# Shaping a minibinder for an archaeal CopG family protein

The target is an archaeal ribbon-helix-helix protein of the CopG family, and the sequence used here may be just one domain of it. The binding site combines a β-strand with neighboring helices. The binder is a 64-residue miniprotein with one strand and three helices.

Target sequence: MKTDTKITVRISKMELDAIDDFLVRHPEYKTRSDFIRYAAMKELEVLDKMQYHEEAVSVMLNKKLLSTFGDLVELGLFKDIGEAVDYFLSRFVQSRRFEEELATLLQGYSGTDRLIDNYKAQQEDRLSGRLRKGKGEMHDR

Starting binder: DYVKVHLKLPKGRRLRAGQRIVGRYVSENAGNPKAEELREALASAKSFADLVRLLISILNKYFQ

Modelled complex:
């Protein structure tokens, strides 16, 4: 025996009247419930087709961030956690704070400058053949 | 303190600014081991998901 699930939705009188007027003109949908179910499943199909413009991503999210985003979703500011993440991440990456966090991650740049200079010199020598490299000898640099 | 979450995120130009900024910083810091890791992640991160994971790791740090 199949098990069915029922849901209740709140709609305004104006919305219900519009649905009823539509059903008079389109008897192929039969009832309010049949139409609502069909429309919801059709919207899911549309959103699935728009999946070419969305990608599923698995991420590790800070618990405090997840809780904050969850609260915002419950307040109705975003439809789901993904929308909240998209909104705030997009704003964050355009912020000065994002650049400051990148700079912090890359501390110690002065040592990097020396390595870059040495690496470039070695590449130039390889391309032009200006330096011999002895296998058992280290060139002092 | 981290939780694995599955999200559907729009692919678009909004996150390209982050990619460009990271690219600039790793170019200015060539040879730094952390910058080299970021550069390899960007070069081999051909997927939107890899870009998102990189940006979220930075966002997570901001909200610690």
């Amino acid at each position: 025996m199949k098990t069915d699930t029922k849901i209740t939705v709140r709609i305004s009188k104006m919305e219900l009247d519009a649905i009823d007027d539509f059903l008079v003109r389109h008897p192929e949908y039969k009832t309010r419930s049949d139409f609502i179910r069909y429309a919801a499943m059709k919207e899911l199909e549309v959103l699935d087709k728009m999946q070419y413009h969305e990608e599923a991503v698995s991420v590790m999210l800070n618990k405090k961030l997840l809780s904050t985003f969850g609260d915002l979703v419950e307040l109705g500011l975003f439809k789901d956690i993904g929308e909240a993440v998209d909104y705030f991440l997009s704003r964050f990456v355009q912020s000065r704070r994002f650049e400051e966090e990148l700079a912090t991650l890359l501390q110690g740049y002065s040592g990097t400058d020396r390595l870059i200079d040495n690496y470039k010199a070695q590449q130039e020598d390889r391309l032009s053949g200006r330096l011999r490299k002895g296998k058992g000898e280290m060139h002092d640099r | 303190d981290y939780v694995k979450v599955h999200l559907k995120l729009p692919k678009g130009r909004r996150l390209r600014a982050g990619q460009r900024i990271v690219g600039r910083y790793v170019s200015e810091n060539a040879g730094n081991p952390k910058a080299e890791e970021l550069r390899e992640a960007l070069a081999s991160a051909k997927s939107f998901a890899d870009l998102v994971r990189l940006l979220i790791s930075i966002l997570n740090k901001y909200f610690q």

Every structure and binding outcome here is computed rather than measured. Each trial makes one or more replacements in the template, the best binder so far, and is judged against it.

## Trial 1: L7N

Could L7N cost the binder some of its grip on the target?

Prediction: Yes, the grip loosens greatly.

Binder L7 sits on the strand, pairing its backbone with target V57 while its side chain rests against target V59, I81 and V85. The variant has no reliable bound structure. Polar asparagine probably finds no hydrogen-bond partners among these greasy side chains.

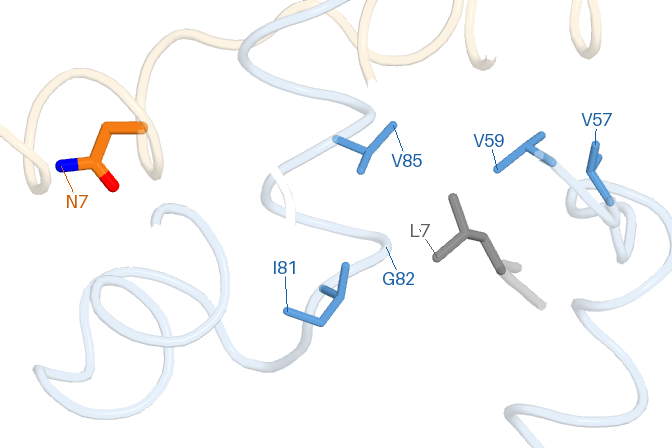
L7N overlaid on the template pose near target V57, V59, I81 and V85, with the old side chain gray, the new one orange and target residues blue. Each close-up shows one of several predicted models, with close polar atoms joined by dashes; the description keeps to bonds found in a majority of the models.

## Trial 2: N29L, K34V and L59W

Do N29L, K34V and L59W make the binder stick better?

Prediction: No, binding is much worse.

Binder N29 and K34 only graze target L106, whereas L59, in helix 3, nestles against target L65, L89 and F92. The variant cannot be placed with confidence. Tryptophan may be too bulky here, though the three replacements cannot be judged separately.

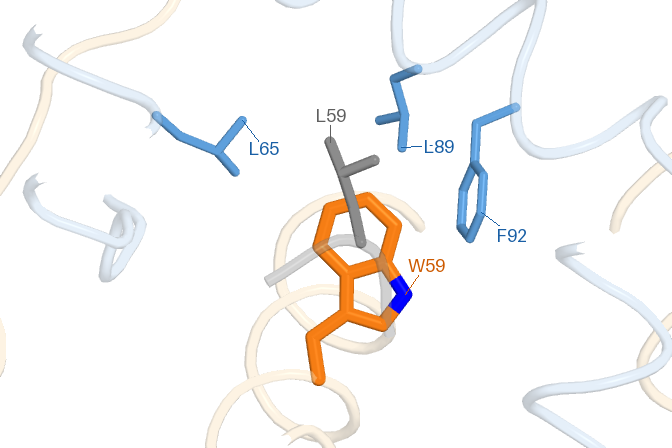
L59W overlaid on the template pose near target L65, L89 and F92.

## Trial 3: L7R

With L7R, would you call the binder stronger or weaker?

Prediction: Far weaker.

No convincing complex emerges. Arginine brings a charge to the patch formed by target V59, I81 and V85. Together with L7N, this suggests that binder position 7 needs a nonpolar side chain.

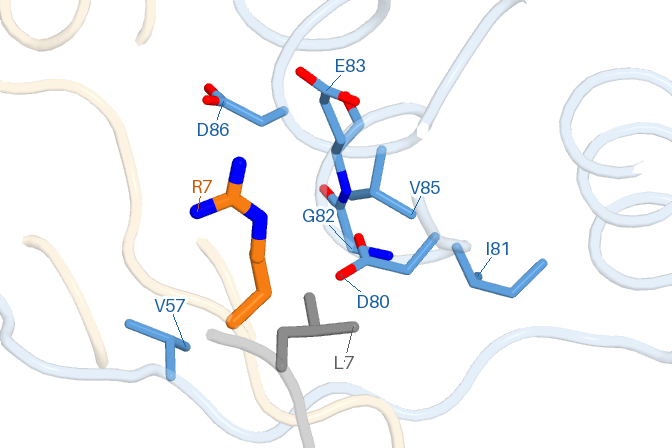
L7R near target V57, I81, V85 and D86.

## Trial 4: V5F and Y25F

Could V5F and Y25F loosen the binder's hold?

Prediction: Yes, by a wide margin.

Binder V5 pairs with the backbone of target V59 and touches L61 and L66. Y25, in helix 1, lies against target E99, L102, A103 and L106. The variant's placement is uncertain. A ring at position 5 might disturb the paired strands, but neither change is tested alone.

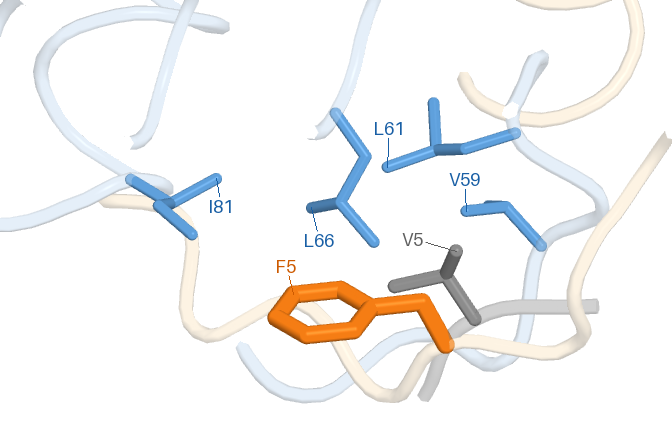
V5F near target V59, L61, L66 and I81.

## Trial 5: R14S, G18D and K34D

Would R14S, G18D and K34D improve binding?

Prediction: No, they make it worse.

Binder R14 forms a salt bridge with target D86, G18 lies just within reach of target V93 and F98, and K34 brushes target L106. No dependable pose results. Serine cannot keep the salt bridge, and both aspartates would sit near hydrophobic surface, so any of the three could contribute.

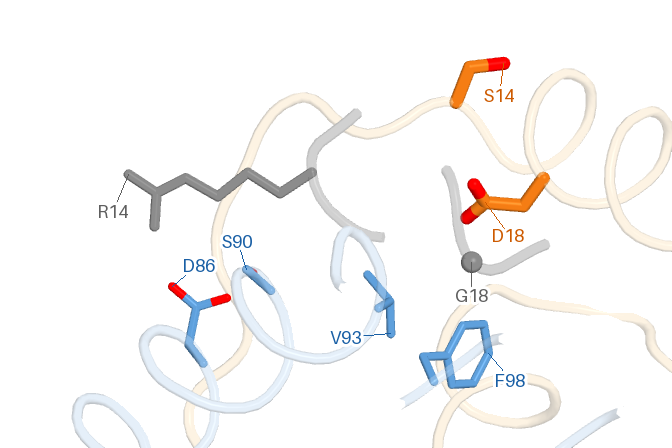
R14S and G18D overlaid on the template pose near target D86, S90, V93 and F98.

## Trial 6: L9Y

Does L9Y give a stronger or a weaker binder?

Prediction: Weaker.

Binder L9, late in the strand, pairs with the backbone of target E55 and leans on target G82, V85 and D86. With tyrosine, the binding arrangement becomes unclear. The larger ring may not fit so close to the target's helix.

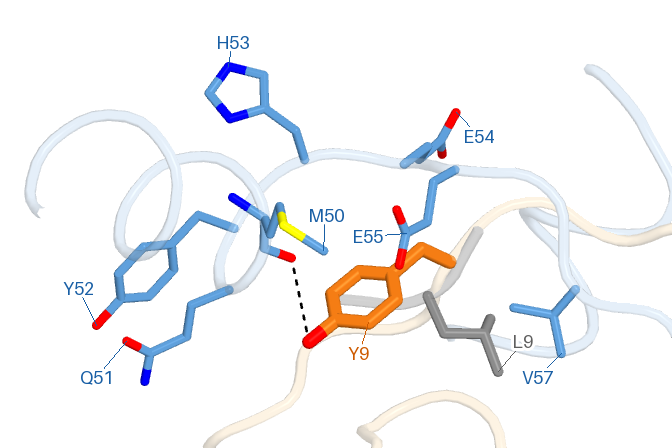
L9Y near target H53, E54, E55 and V57.

## Trial 7: K8E and R14L

Could K8E and R14L cost the binder some grip?

Prediction: Yes, the grip loosens.

Binder K8, on the strand, lightly touches target E54 and E55, while R14 bridges to target D86. The variant has no trustworthy pose. Both replacements remove a positive charge near acidic residues, and the new glutamate may also be repelled.

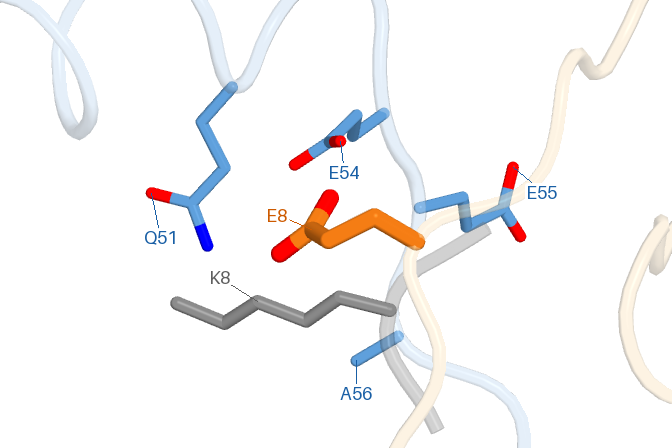
K8E overlaid on the template pose near target Q51, E54, E55 and A56.

## Trial 8: L9I, R14L and A49S

Do L9I, R14L and A49S help the binder stick?

Prediction: No, binding stays roughly where it was.

The pose shifts. Binder I9 keeps the backbone bond to target E55 and the contact with V85, but leaves G82 and D86. Binder L14 trades the salt bridge for contact with target L89. In helix 3, S49 still touches target V57 and adds a hydrogen bond to E55.

Gains and losses may cancel. The salt bridge appears dispensable in this combination, which casts more suspicion on K8E in trial 7. The starting design remains the template.

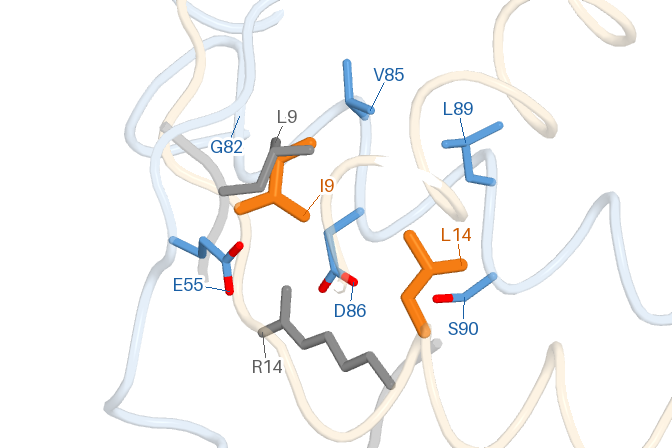
L9I and R14L, with the old binder overlaid on the new pose, near target E55, V85, D86 and L89.

## Trial 9: E28D and N60K

With E28D and N60K, is the binder stronger or weaker?

Prediction: Much weaker.

Binder E28 has no lasting target contact, but N60, in helix 3, hydrogen-bonds to the backbone of target M60 and N62. The variant finds no settled position. Losing asparagine's amide, which both donates and accepts hydrogen bonds, is the likelier cause, though it is not isolated.

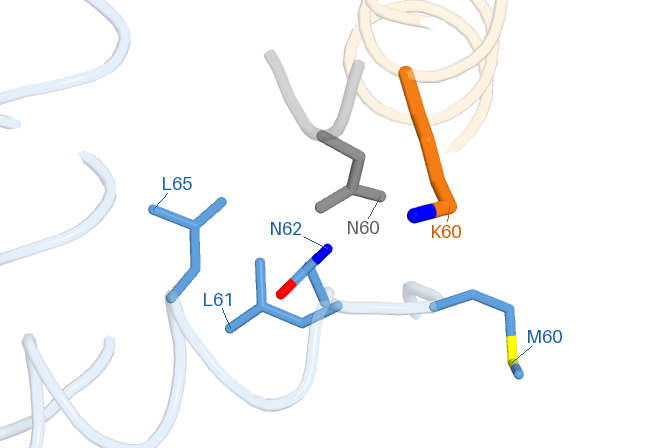
N60K overlaid on the template pose near target M60, L61, N62 and L65.

## Trial 10: V5E, Y25K and F48W

Could V5E, Y25K and F48W weaken the binder's grip?

Prediction: Yes, the grip slackens.

Two charges arrive at largely hydrophobic contacts: binder position 5 faces target L61 and L66, and position 25 faces target L102 and L106. Tryptophan also enlarges binder F48, which rests on target E55 and V57. The complex is too uncertain to show which change matters.

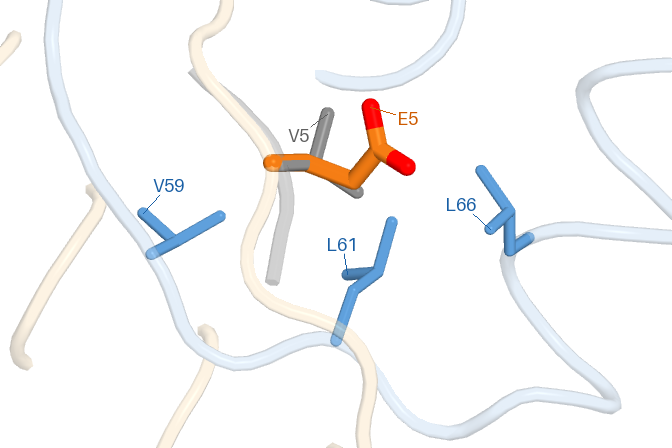
V5E near target V59, L61 and L66.

## Trial 11: F48I

Does F48I make the binder stick better?

Prediction: No, binding is far worse.

From helix 3, binder F48 covers target E55 and V57. Isoleucine is also hydrophobic, yet yields no credible pose. Shape probably matters, since a short, branched side chain cannot cover the same surface as a flat ring.

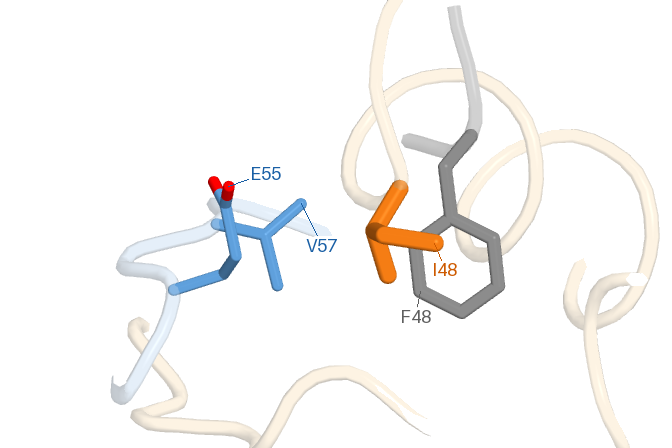
F48I near target E55 and V57.

## Trial 12: K61R

If K61R is made, would you expect a stronger or weaker binder?

Prediction: Stronger.

Binder K61, in helix 3, forms a salt bridge with target E101. Arginine keeps that bridge and also lies against target E101, L105 and L115. Its longer reach and flat tip probably supply packing that lysine lacks. Elsewhere, binder R14 loses its bridge to target D86. K61R enters the template.

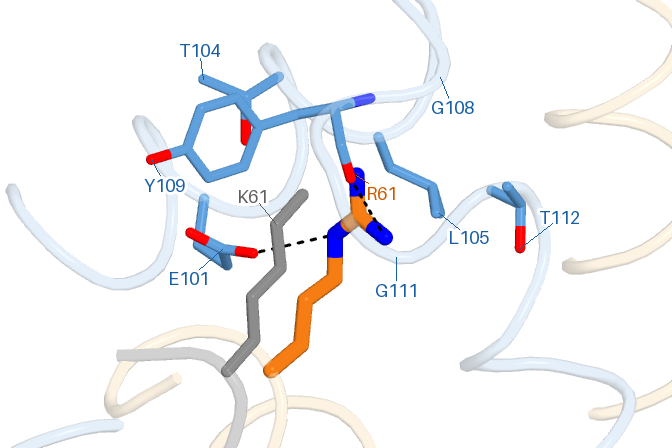
K61R, with the old binder overlaid on the new pose, near target E101, T104 and L105.

## Trial 13: G18Y and Y62I

Could G18Y and Y62I cost the binder some of its hold?

Prediction: No, the hold tightens.

In helix 1, binder G18 hardly reaches the target, whereas tyrosine spreads over target L89, S90 and V93. In helix 3, binder I62 gives up tyrosine's hydrogen bond to target R97, but keeps touching F92 and R97 and adds E101. Binder G12 gains a backbone bond to target H53, and the R14 salt bridge returns.

Filling the space beside glycine is a plausible benefit, though the credit cannot be divided. Both replacements join the template.

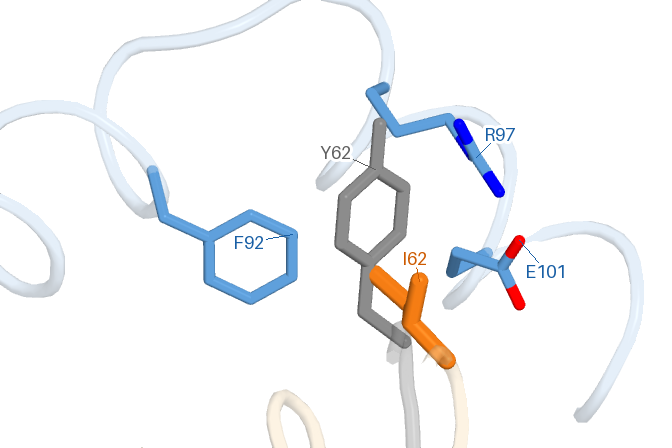
Y62I near target F92, R97 and E101.

## Trial 14: L9H, G12L and I56V

Would L9H, G12L and I56V improve binding?

Prediction: No, they make it much worse.

In this template, binder L9 touches target V57 and G82, G12 bonds to the backbone of target H53, and I56 meets target V59 and L89. The variant has no well-defined pose. Histidine adds a polar ring, leucine may crowd the start of helix 1, and valine may leave a gap.

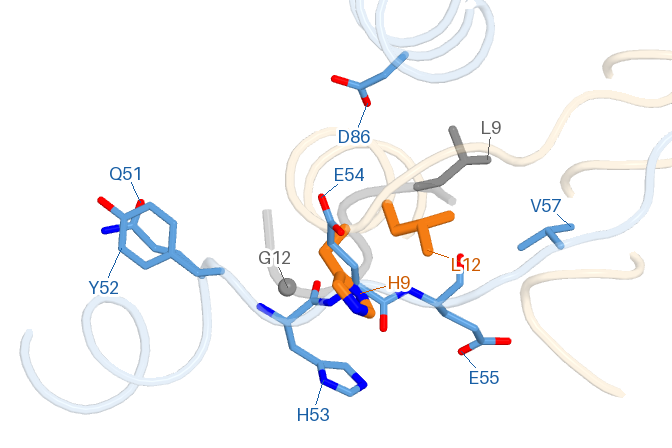
L9H and G12L overlaid on the template pose near target H53, E55, V57 and D86.

## Trial 15: V5Y, E37Q and I62W

With V5Y, E37Q and I62W, is the binder stronger or weaker?

Prediction: Far weaker.

Binder Y5 keeps valine's contacts and adds target I81. Binder W62 loses target E101, and Q37, in helix 2, loses a faint contact with target I116. The backbone bond from binder G12 to target H53 also disappears. Bulky rings may strain the fit, but these modest changes do not explain so large a drop.

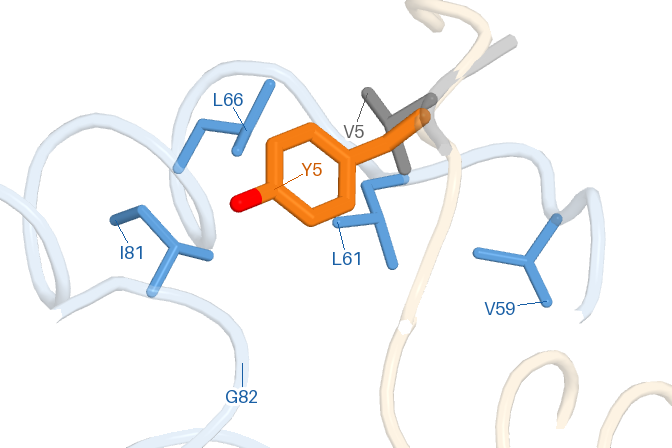
V5Y near target V59, L61, L66 and I81.

## Trial 16: E37D and L38T

Could E37D and L38T loosen the binder's grip?

Prediction: Yes, severely.

Both positions lie in helix 2 and hardly touch the target. Binder D37 no longer reaches target I116, and T38 skims target L106 but loses L102. Farther away, binder G12, Y18 and L55 also lose contacts. Aspartate and threonine are poorer helix formers than the residues they replace, so the binder's own fold may suffer.

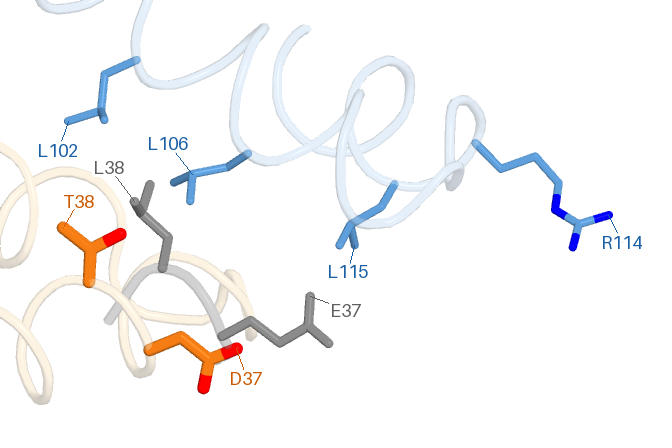
L38T and E37D near target L102, L106, R114 and L115.

## Trial 17: Y18F

Does Y18F help the binder stick to the target?

Prediction: No, binding becomes far worse.

Binder Y18 touches target L89, S90 and V93, but phenylalanine retains only V93. The bond from binder G12 to target H53 is lost too. Only a hydroxyl has been removed, which suggests that it helps seat the ring and helix 1.

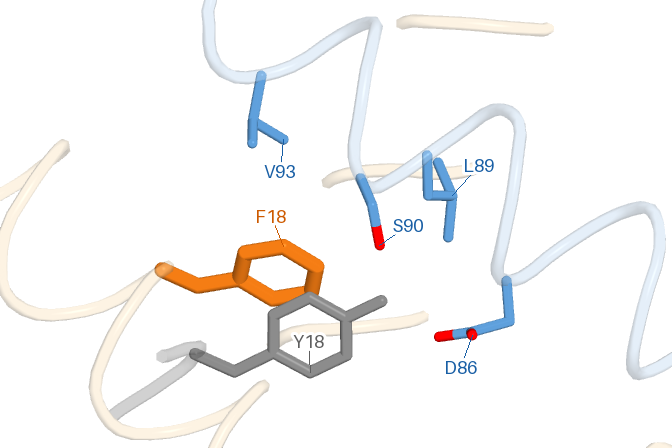
Y18F near target D86, L89, S90 and V93.

## Trial 18: R13N, F48G and N60S

Do R13N, F48G and N60S give a stronger or weaker binder?

Prediction: Much weaker.

Binder R13 touches target Q51 and bonds to its backbone, F48 covers target E55 and V57, and N60 bonds to the backbone of target M60 and N62. With all three shortened, no reliable complex appears. Losing the ring at 48 is a likely contributor, given F48I, and serine may fall short of asparagine's partners.

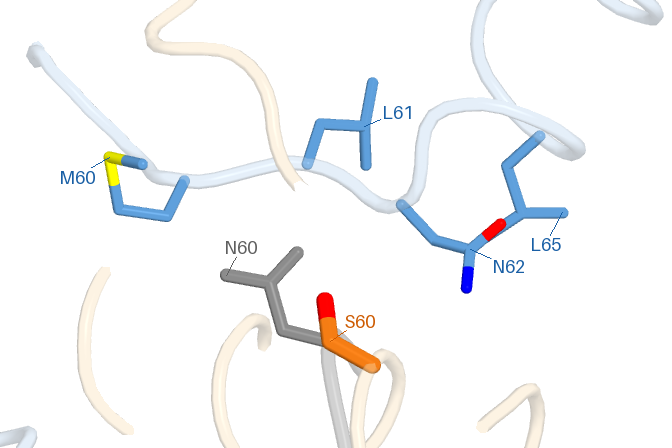
N60S near target M60, L61, N62 and L65.

## Trial 19: Y25F, E37R and D50Q

Could Y25F, E37R and D50Q cost the binder some grip?

Prediction: No, the grip tightens.

Binder F25 touches target L106 as well as L102, the only contact tyrosine has in this template. Binder R37 forms a salt bridge with target D113, where glutamate merely brushed I116. Binder Q50 loses a marginal contact with target Y119, and R24 gains a salt bridge to target E99.

Better packing and charge pairing could both help, and all three replacements are kept. The tolerance of F25 here points toward V5F as the trouble in trial 4, although the templates differ.

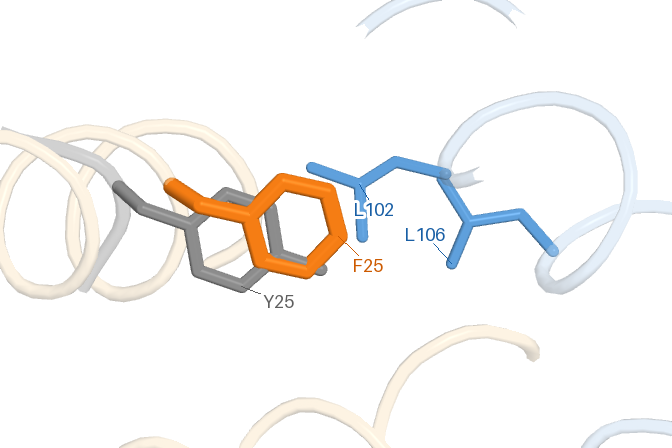
Y25F near target L102 and L106.

## The resulting design

The best design comes from trial 19 and carries G18Y, Y25F, E37R, D50Q, K61R and Y62I. It has a confidently modelled interface and is predicted to bind far better than the starting design.

Final binder: DYVKVHLKLPKGRRLRAYQRIVGRFVSENAGNPKAERLREALASAKSFAQLVRLLISILNRIFQ

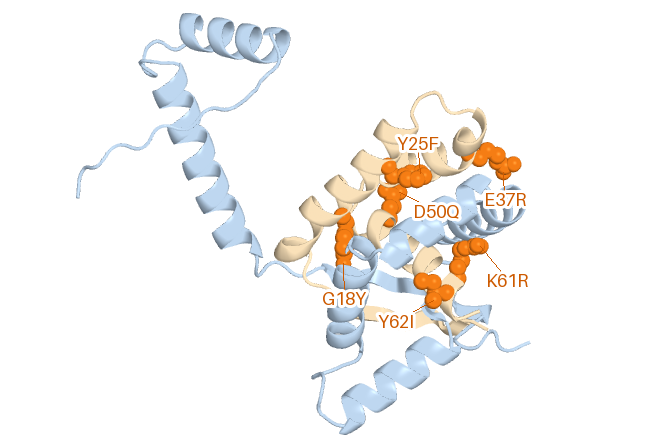
The final complex, with the target pale blue, the binder pale orange and side chains that differ from the start as orange spheres.

## What this target wants

The predictions favor a binder strand paired with the target's E55–L61 stretch and lined with aliphatic side chains: valine at 5, leucine at 7, and leucine or perhaps isoleucine at 9. Binder F48 covers the target strand, while N60 hydrogen-bonds to its backbone.

Against the target's helices, they favor tyrosine at binder position 18, which in the final model also hydrogen-bonds to the backbone of target S90. Binder F25, L55, I56, I58, L59 and I62 supply hydrophobic packing. Arginines suit the acidic residues nearby, with binder R61 meeting target E101 and R37 meeting target D113.

The clearest things to avoid, each tested alone, are polar or charged residues at binder position 7, tyrosine at 9, isoleucine at 48 and removal of the Y18 hydroxyl. Combined replacements also suggest caution with rings or charge at 5, tryptophan at 59, changes to N60 and poor helix formers in helix 2.